# Exploring an antibody interface with a bacterial ester cyclase

The starting design was an antibody Fv set against a bacterial ester cyclase, its heavy and light chains gripping neighbouring patches of the surface.

Target sequence: MDNGPAGMIYFFNDILRPAMPDIHVTIRQQLSEGDLVTTRKTISGTQCGALLGIPATGRAVNIVVIDIVRVKDGKYLEHWGITSLPEVLSQLQN

Starting Fv: VH: QVQLVQSGAEVKKPGESVKVSCKASGYTFTDKTMHWVRQAPGQGLEWMGWIYPRADVTQYNEKFKGRVTITADKSTSTAYMELSSLRSEDTAVYYCARKTFAFDYWGQGTTVTVSS VL: DIQMTQSPSSLSASVGDRVTITCKASQNIDDFLAWYQQKPGKAPKLLISSADDLQSGVPSRFSGSGSGTDFTLTISSLQPEDFATYFCQQYGDGPYTFGQGTKVEIK

In silico complex, binder last:
């Protein structure tokens, strides 16, 4: 899902934000060990516009994200993550 | 800084319509949904519907069954709520409210009195 | 529709008291719950969003907790300006619904 900084910016700004005008991210936990950073976060919003082919529902959602990134000299070298986005999209279709 | 300014009080008779305006300032009008909430004298709050001005999408409380129409004029940053076929039970204060997560800014309220 | 039931409907308290108001949703609303304060003749004022997220400018004596169906607003030490009516509100799914209110009065 998350394909580095550019992919994250595109997805938030061009996909999520137009559909969810109240979108926001809450950092739940952030841990580091060496050059690895683990972040658990929630992306929240209300679907008031079309989202990935799903017409507006007026429903609020929480998308859970856990990612691990390797950062060296201010650069993102690696990214691994998991998200509840597929489950959220399924719920919006029902 | 954020301000929602509503039109003045109205006195109406049953069967008429009322249109309340809500002019927004201090933020980008098309970036947030605008909601309408009413409160009858001595009663709780009742949500009526919302508009997302950027997408021109609306959702209404089915209780009002097509009597409510919410619109927006992007050029004046103004939302409107029109309630038709008024009844005495529609006597209330009508609020516009901006939603971020919840309703963080409210208009001052518009009193609508429906009496014969 | 999601029904929101507040308890109590009214209470009397003294300045300095700890006040607890509860709100129960008829179905799971995750943390999509807000608390508002309303004084006579005024619009509601947002205190808490997302069940426990205190709005900027709201005193730290206000706190919220809960998720799912059971939620609580706590005022740790009641002040004279806190005598008002308090409403919970769900915004998880339309129609967005409010609790019936809790009037907090001076003892």

All structures and outcomes here were computed, so even plausible binding effects remain unmeasured predictions. H: and L: mark the binder's heavy and light chains, each numbered sequentially, and unprefixed residues belong to the target.

H:Thr33, H:Trp50 and H:Tyr52 clustered around Cys48 in a target loop. H:Lys99 reached Asp22 and Thr46, while H:Phe101 rested on His24. H:Gln59 hydrogen-bonded to the Thr57 backbone and L:Tyr96 to that of Gly58, and more light-chain residues followed the strand onward to Asn62. Each variant was compared with its parent, the best design up to that point.

## 1. H:p.Tyr52Gly

This tyrosine, in CDR-H2, lay against Pro21 and Cys48 and hydrogen-bonded to the Pro18 backbone. Relative to the parent, predicted affinity was sharply lowered. No reliable pose emerged, probably because glycine offered nothing in place of the ring or its hydroxyl.

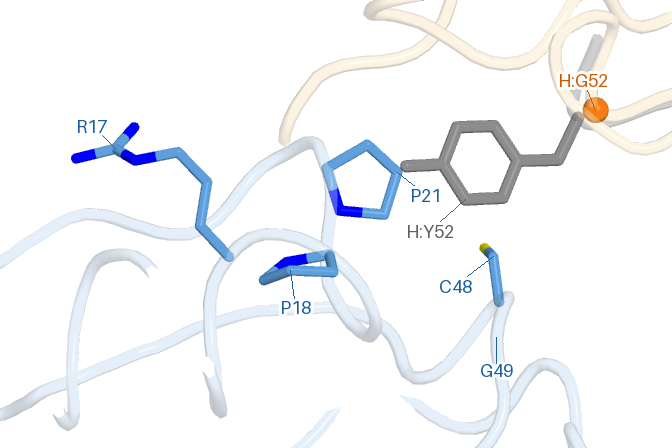
H:p.Tyr52Gly overlaid on the parent's pose near Pro18, Pro21 and Cys48, with the old side chain gray, the new residue orange and target residues blue. The close-ups each come from a single predicted structure, whose polar contacts are dashed; the description keeps to bonds found in a majority of the models.

## 2. H:p.Tyr52Thr/H:p.Thr100Ser

This variant replaced the same tyrosine along with H:Thr100, which grazed Asp22 from CDR-H3. Predicted affinity worsened. H:Ser100 still grazed Asp22, but H:Thr52 kept only Cys48. Threonine was probably too short to reach the prolines, though the replacements were not tested separately.

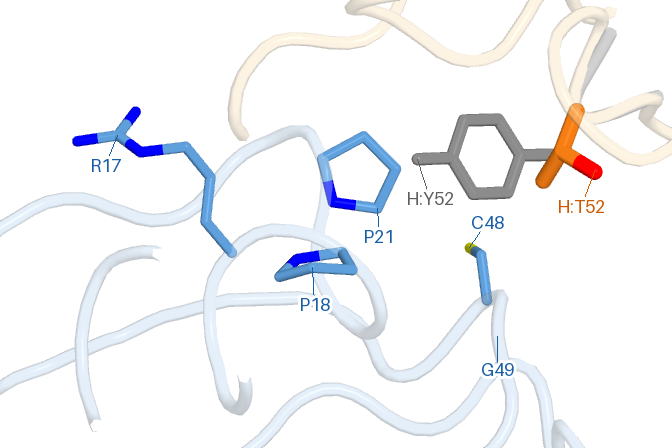
H:p.Tyr52Thr near Pro18, Pro21 and Cys48.

## 3. H:p.Tyr52 retained, L:p.Gly92Ser

L:Gly92, in CDR-L3, formed a backbone-to-backbone hydrogen bond with Ala60. Once it became serine, the modelled interaction was about as strong as the parent's. The bond survived, as expected of a contact that needs no side chain.

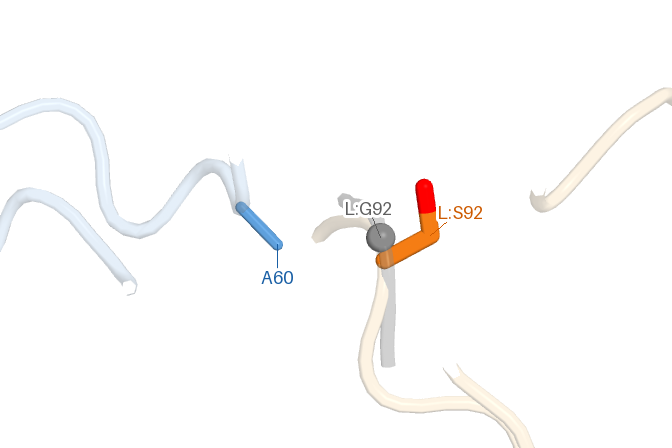
L:p.Gly92Ser beside Ala60.

## 4. L:p.Gly92Lys

Next, the glycine bonded to Ala60 became a long, positively charged lysine. Predicted affinity was neither clearly raised nor lowered. The backbone bond remained and lysine found no new partner, suggesting room for a side chain but little for it to do.

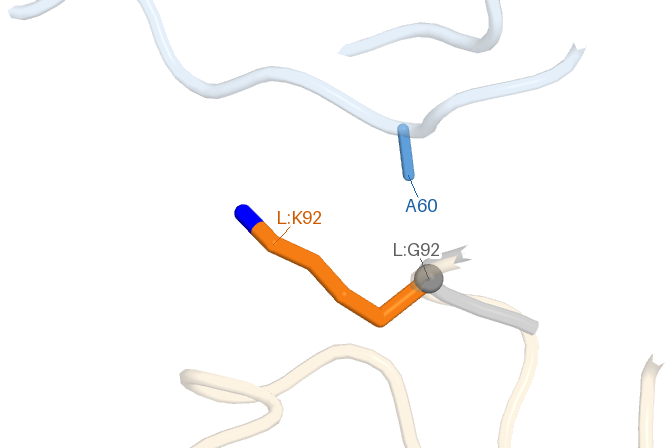
L:p.Gly92Lys beside Ala60.

## 5. H:p.Tyr52Leu

Leucine replaced the tyrosine spanning Pro18, Pro21 and Cys48. Computed affinity was roughly maintained. H:Leu52 still met Pro21 and Cys48, and although its side chain could not hydrogen-bond, nearby H:Arg54 picked up the Pro18 backbone. That neighbour may have compensated for the missing hydroxyl.

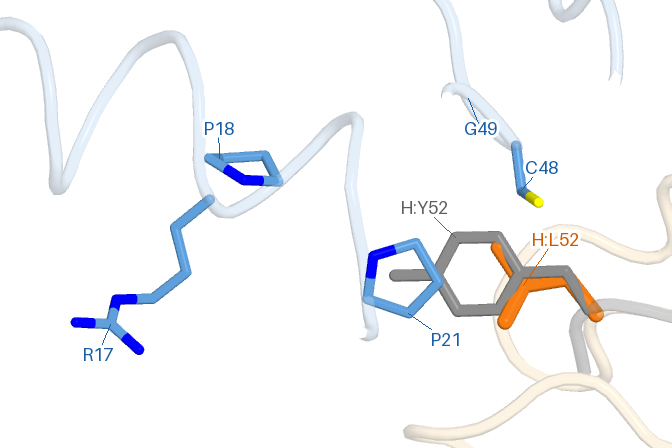
H:p.Tyr52Leu near Pro18, Pro21 and Cys48.

## 6. H:p.Thr33Gln/H:p.Lys99Arg/L:p.Asp93Gly

H:Thr33 touched Cys48, H:Lys99 formed a salt bridge with Asp22 and a hydrogen bond with Thr46, and L:Asp93 leaned on Arg59. Once all three were replaced, the predicted interaction was severely undermined, and no dependable pose was found. The larger heavy-chain residues may have crowded the interface, or glycine may have loosened CDR-L3, but no single replacement could be blamed.

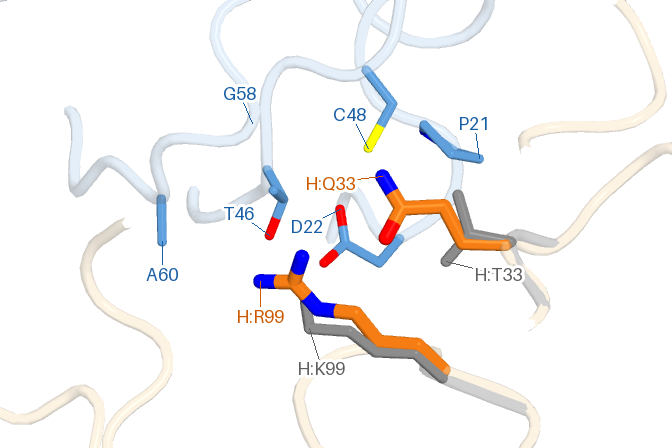
H:p.Thr33Gln and H:p.Lys99Arg overlaid on the parent's pose near Asp22, Thr46 and Cys48.

## 7. H:p.Ala55Gln

H:Ala55 sat in CDR-H2 without any consistent target contact. With glutamine there, predicted affinity rose above the parent's. The new residue hydrogen-bonded to the Ala50 backbone, and H:Tyr52 gained contact with Gly49. A longer arm ending in an amide apparently bridged a gap that alanine could not. This variant became the parent.

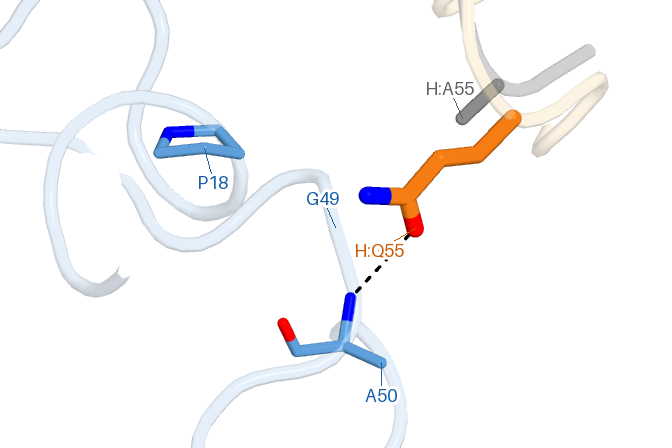
H:p.Ala55Gln near Pro18, Gly49 and Ala50.

## 8. H:p.Thr100Asp/H:p.Phe101Gln

In CDR-H3, H:Thr100 brushed Asp22 and H:Phe101 rested on His24. With both replaced, predicted affinity improved. H:Asp100 remained marginal, but H:Gln101 hydrogen-bonded with Asp22, in contacts involving both residues' backbones. H:Lys32 also gained a bond to the Pro21 backbone. Polar contacts seemed to suit this loop, although the credit belonged to the pair. Both were carried forward.

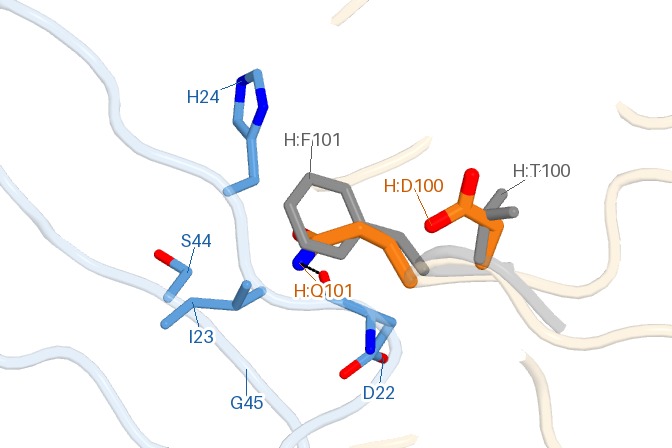
H:p.Thr100Asp and H:p.Phe101Gln near Asp22 and His24.

## 9. H:p.Tyr52Leu

Leucine returned in the updated parent, where the tyrosine bonded to the Pro18 backbone and lay against Pro18, Pro21, Cys48 and Gly49. Once this replacement was made, the modelled interaction was greatly weakened.

H:Leu52 held only Pro21 and Cys48. H:Gln55 lost its bond to Ala50, and L:Asp31 lost one that the parent made with Asn62. New packing of H:Gln101 on His24 and L:Phe32 on Ser44 did not make up for this. Unlike in variant 5, H:Arg54 gained no bond to Pro18. The tyrosine had probably come to support its glutamine neighbour too, so a once-tolerated replacement became costly.

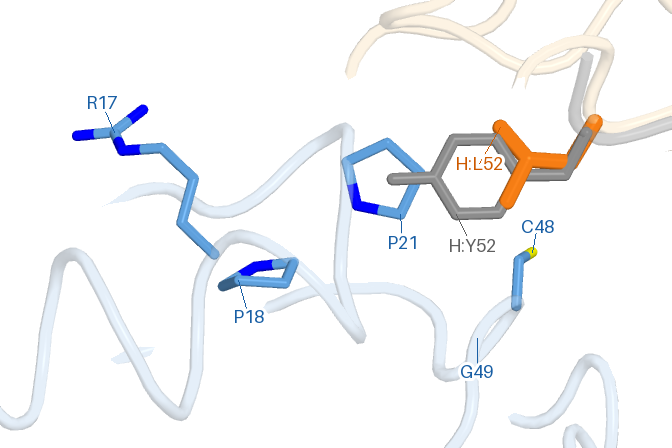
H:p.Tyr52Leu near Pro18, Pro21, Cys48 and Gly49.

## 10. H:p.Tyr52Phe/L:p.Phe32Tyr

This variant removed a hydroxyl from H:Tyr52, the partner of Pro18, and added one to L:Phe32, which lay along Ala60, Val61 and Asn62. Relative to the parent, predicted affinity was lowered.

H:Phe52 kept Pro21, Cys48 and Gly49 but let go of Pro18. L:Tyr32 still touched Ala60 and bonded to the backbones of Val61 and Asn62, while L:Asp31 lost its bond to Asn62. The missing heavy-chain hydroxyl was a plausible cause, but either replacement could have contributed.

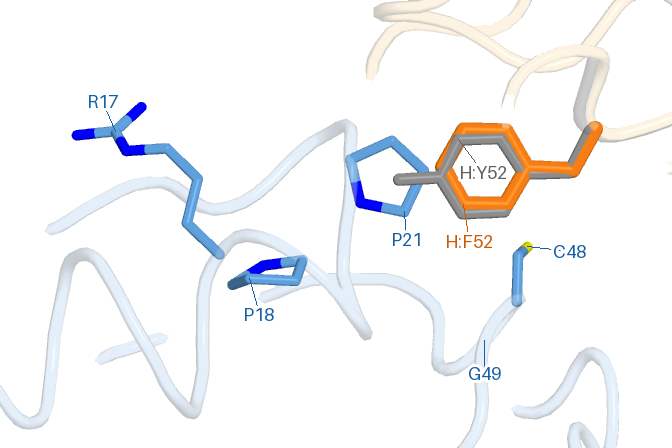
H:p.Tyr52Phe near Pro18, Pro21, Cys48 and Gly49.

## 11. H:p.Tyr52His/L:p.Phe32Thr

The same aromatic residues, one spanning Pro18 to Gly49 and the other lining the Ala60 strand, became smaller and more polar. Computed affinity worsened markedly. H:His52 retained only Pro21 and Cys48, and L:Thr32 merely grazed Ala60. The bonds from H:Gln55 to Ala50 and L:Asp31 to Asn62 disappeared. Reduced packing on both chains probably outweighed a new salt bridge between L:Asp93 and Arg59.

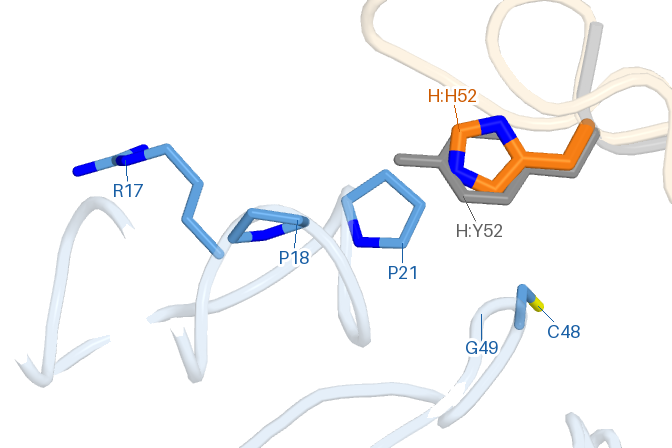
H:p.Tyr52His near Pro18, Pro21, Cys48 and Gly49.

## 12. H:p.Ala102Gly/L:p.Asp31Glu/L:p.Gly92Ala

H:Ala102 had no lasting target contact, L:Asp31 hydrogen-bonded to Asn62, and L:Gly92 paired with the Ala60 backbone. Once these replacements were made, the predicted interaction was strengthened, and the variant became the parent.

L:Glu31 and L:Ala92 kept their predecessors' bonds, and H:Gly102 still had no regular partner. H:Gln101, however, traded its bonds with Asp22 for packing and hydrogen bonding with His24. The adjacent glycine may have let CDR-H3 resettle, but the contacts did not reveal which replacement helped.

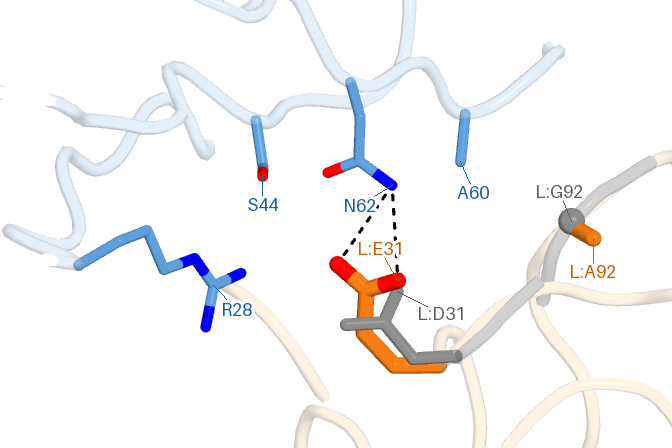
L:p.Asp31Glu and L:p.Gly92Ala near Ala60 and Asn62.

## 13. H:p.Asp100Asn

H:Asp100 skimmed Pro21 and Asp22, and asparagine removed its charge while keeping its size. Predicted affinity was essentially neither raised nor lowered. H:Asn100 stayed peripheral, while H:Gln101 gave up its hydrogen bond to His24 and returned to Asp22. The charge seemed dispensable and the two glutamine arrangements comparable. The parent kept aspartate.

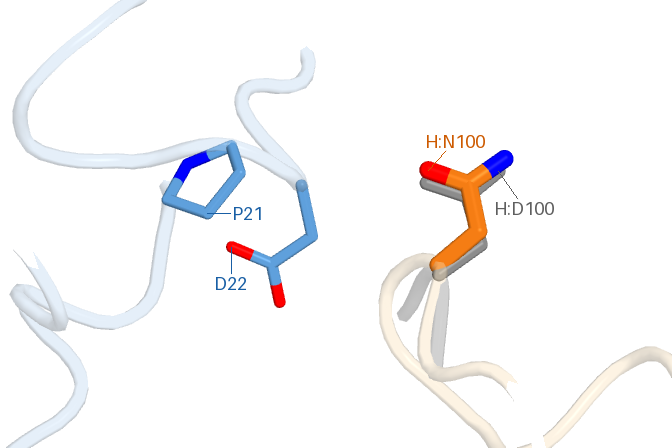
H:p.Asp100Asn beside Pro21 and Asp22.

## 14. H:p.Tyr52Met

Methionine replaced the tyrosine that bonded to Pro18 and covered both prolines, Cys48 and Gly49. Modelled affinity worsened drastically, with no trustworthy pose. A flexible hydrophobic chain presumably could not stand in for a flat ring tipped with a hydrogen-bond donor.

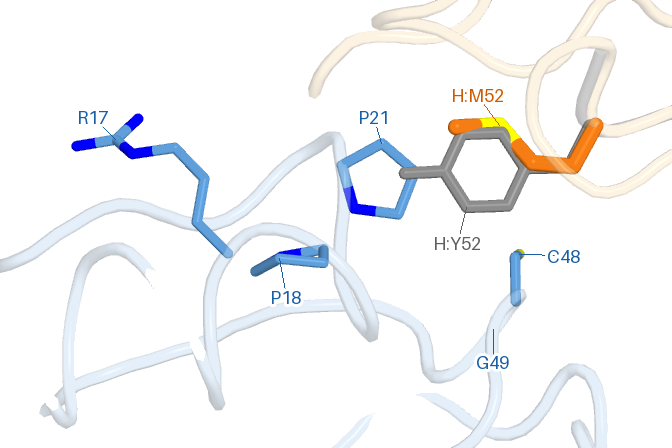
H:p.Tyr52Met overlaid on the parent's pose near Pro18, Pro21, Cys48 and Gly49.

## 15. L:p.Asp30Glu

L:Asp30, in CDR-L1, made only glancing contact with Asn62. Once it was lengthened to glutamate, the predicted interaction stayed near the parent's level. The contact remained faint, suggesting that extra reach offered little at this edge, and the replacement was not kept.

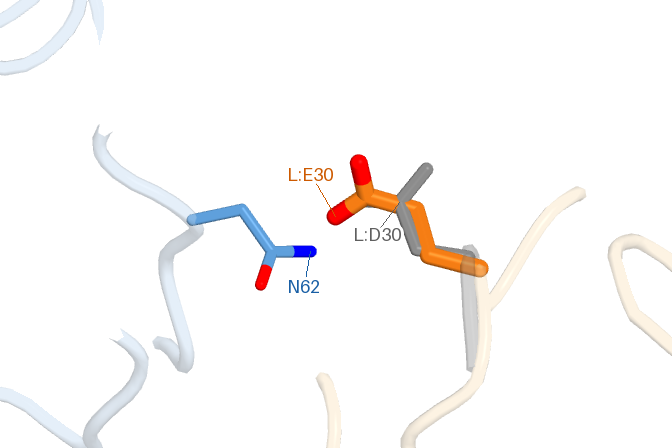
L:p.Asp30Glu beside Asn62.

## The final design and what the target favors

Variant 12 was the best overall, with a confidently modelled interface and much stronger predicted binding than the start. It carried H:p.Ala55Gln/H:p.Thr100Asp/H:p.Phe101Gln/H:p.Ala102Gly/L:p.Asp31Glu/L:p.Gly92Ala.

Final Fv: VH: QVQLVQSGAEVKKPGESVKVSCKASGYTFTDKTMHWVRQAPGQGLEWMGWIYPRQDVTQYNEKFKGRVTITADKSTSTAYMELSSLRSEDTAVYYCARKDQGFDYWGQGTTVTVSS VL: DIQMTQSPSSLSASVGDRVTITCKASQNIDEFLAWYQQKPGKAPKLLISSADDLQSGVPSRFSGSGSGTDFTLTISSLQPEDFATYFCQQYADGPYTFGQGTKVEIK

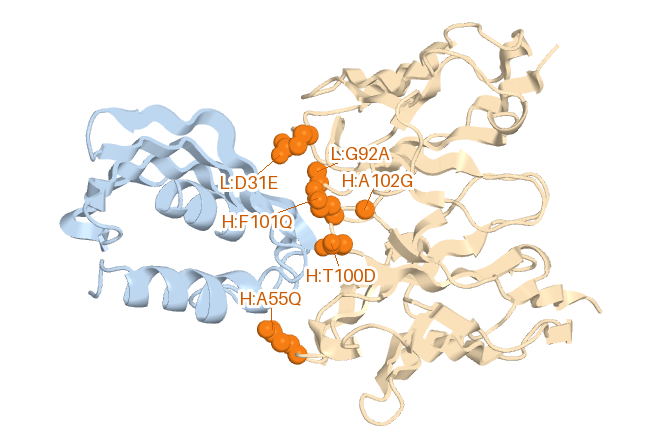
The final complex, with the target pale blue, the binder pale orange and side chains that differ from the start as orange spheres.

The predictions favored tyrosine at H:52, its ring covering Pro18, Pro21, Cys48 and Gly49 and its hydroxyl available to the Pro18 backbone. Beside it, they favored a long polar side chain at H:55, where glutamine ultimately bonded to the backbones of both Pro18 and Ala50. H:Thr33 and H:Trp50 completed the packing around Cys48.

Near Asp22 and His24, the favored arrangement combined a positive H:Lys99 with a hydrogen-bonding H:Gln101, though neither was tested alone. Exposed target backbone supplied further anchors for H:Lys32, H:Gln59 and L:Tyr96. Along Ala60 to Asn62, the best model used an aromatic L:Phe32, an acidic L:Glu31 and the backbone of L:92. Side-chain identity seemed to matter little at L:92, and conservative changes were tolerated at H:100 and L:30.

The predictions argued against replacing H:Tyr52, especially once its neighbours had changed, and counselled caution in shrinking L:Phe32 or enlarging H:Thr33 and H:Lys99, changes seen only in combinations. Overall, they favored keeping the aromatic packing intact and adding polar side chains long enough to reach the target's backbone.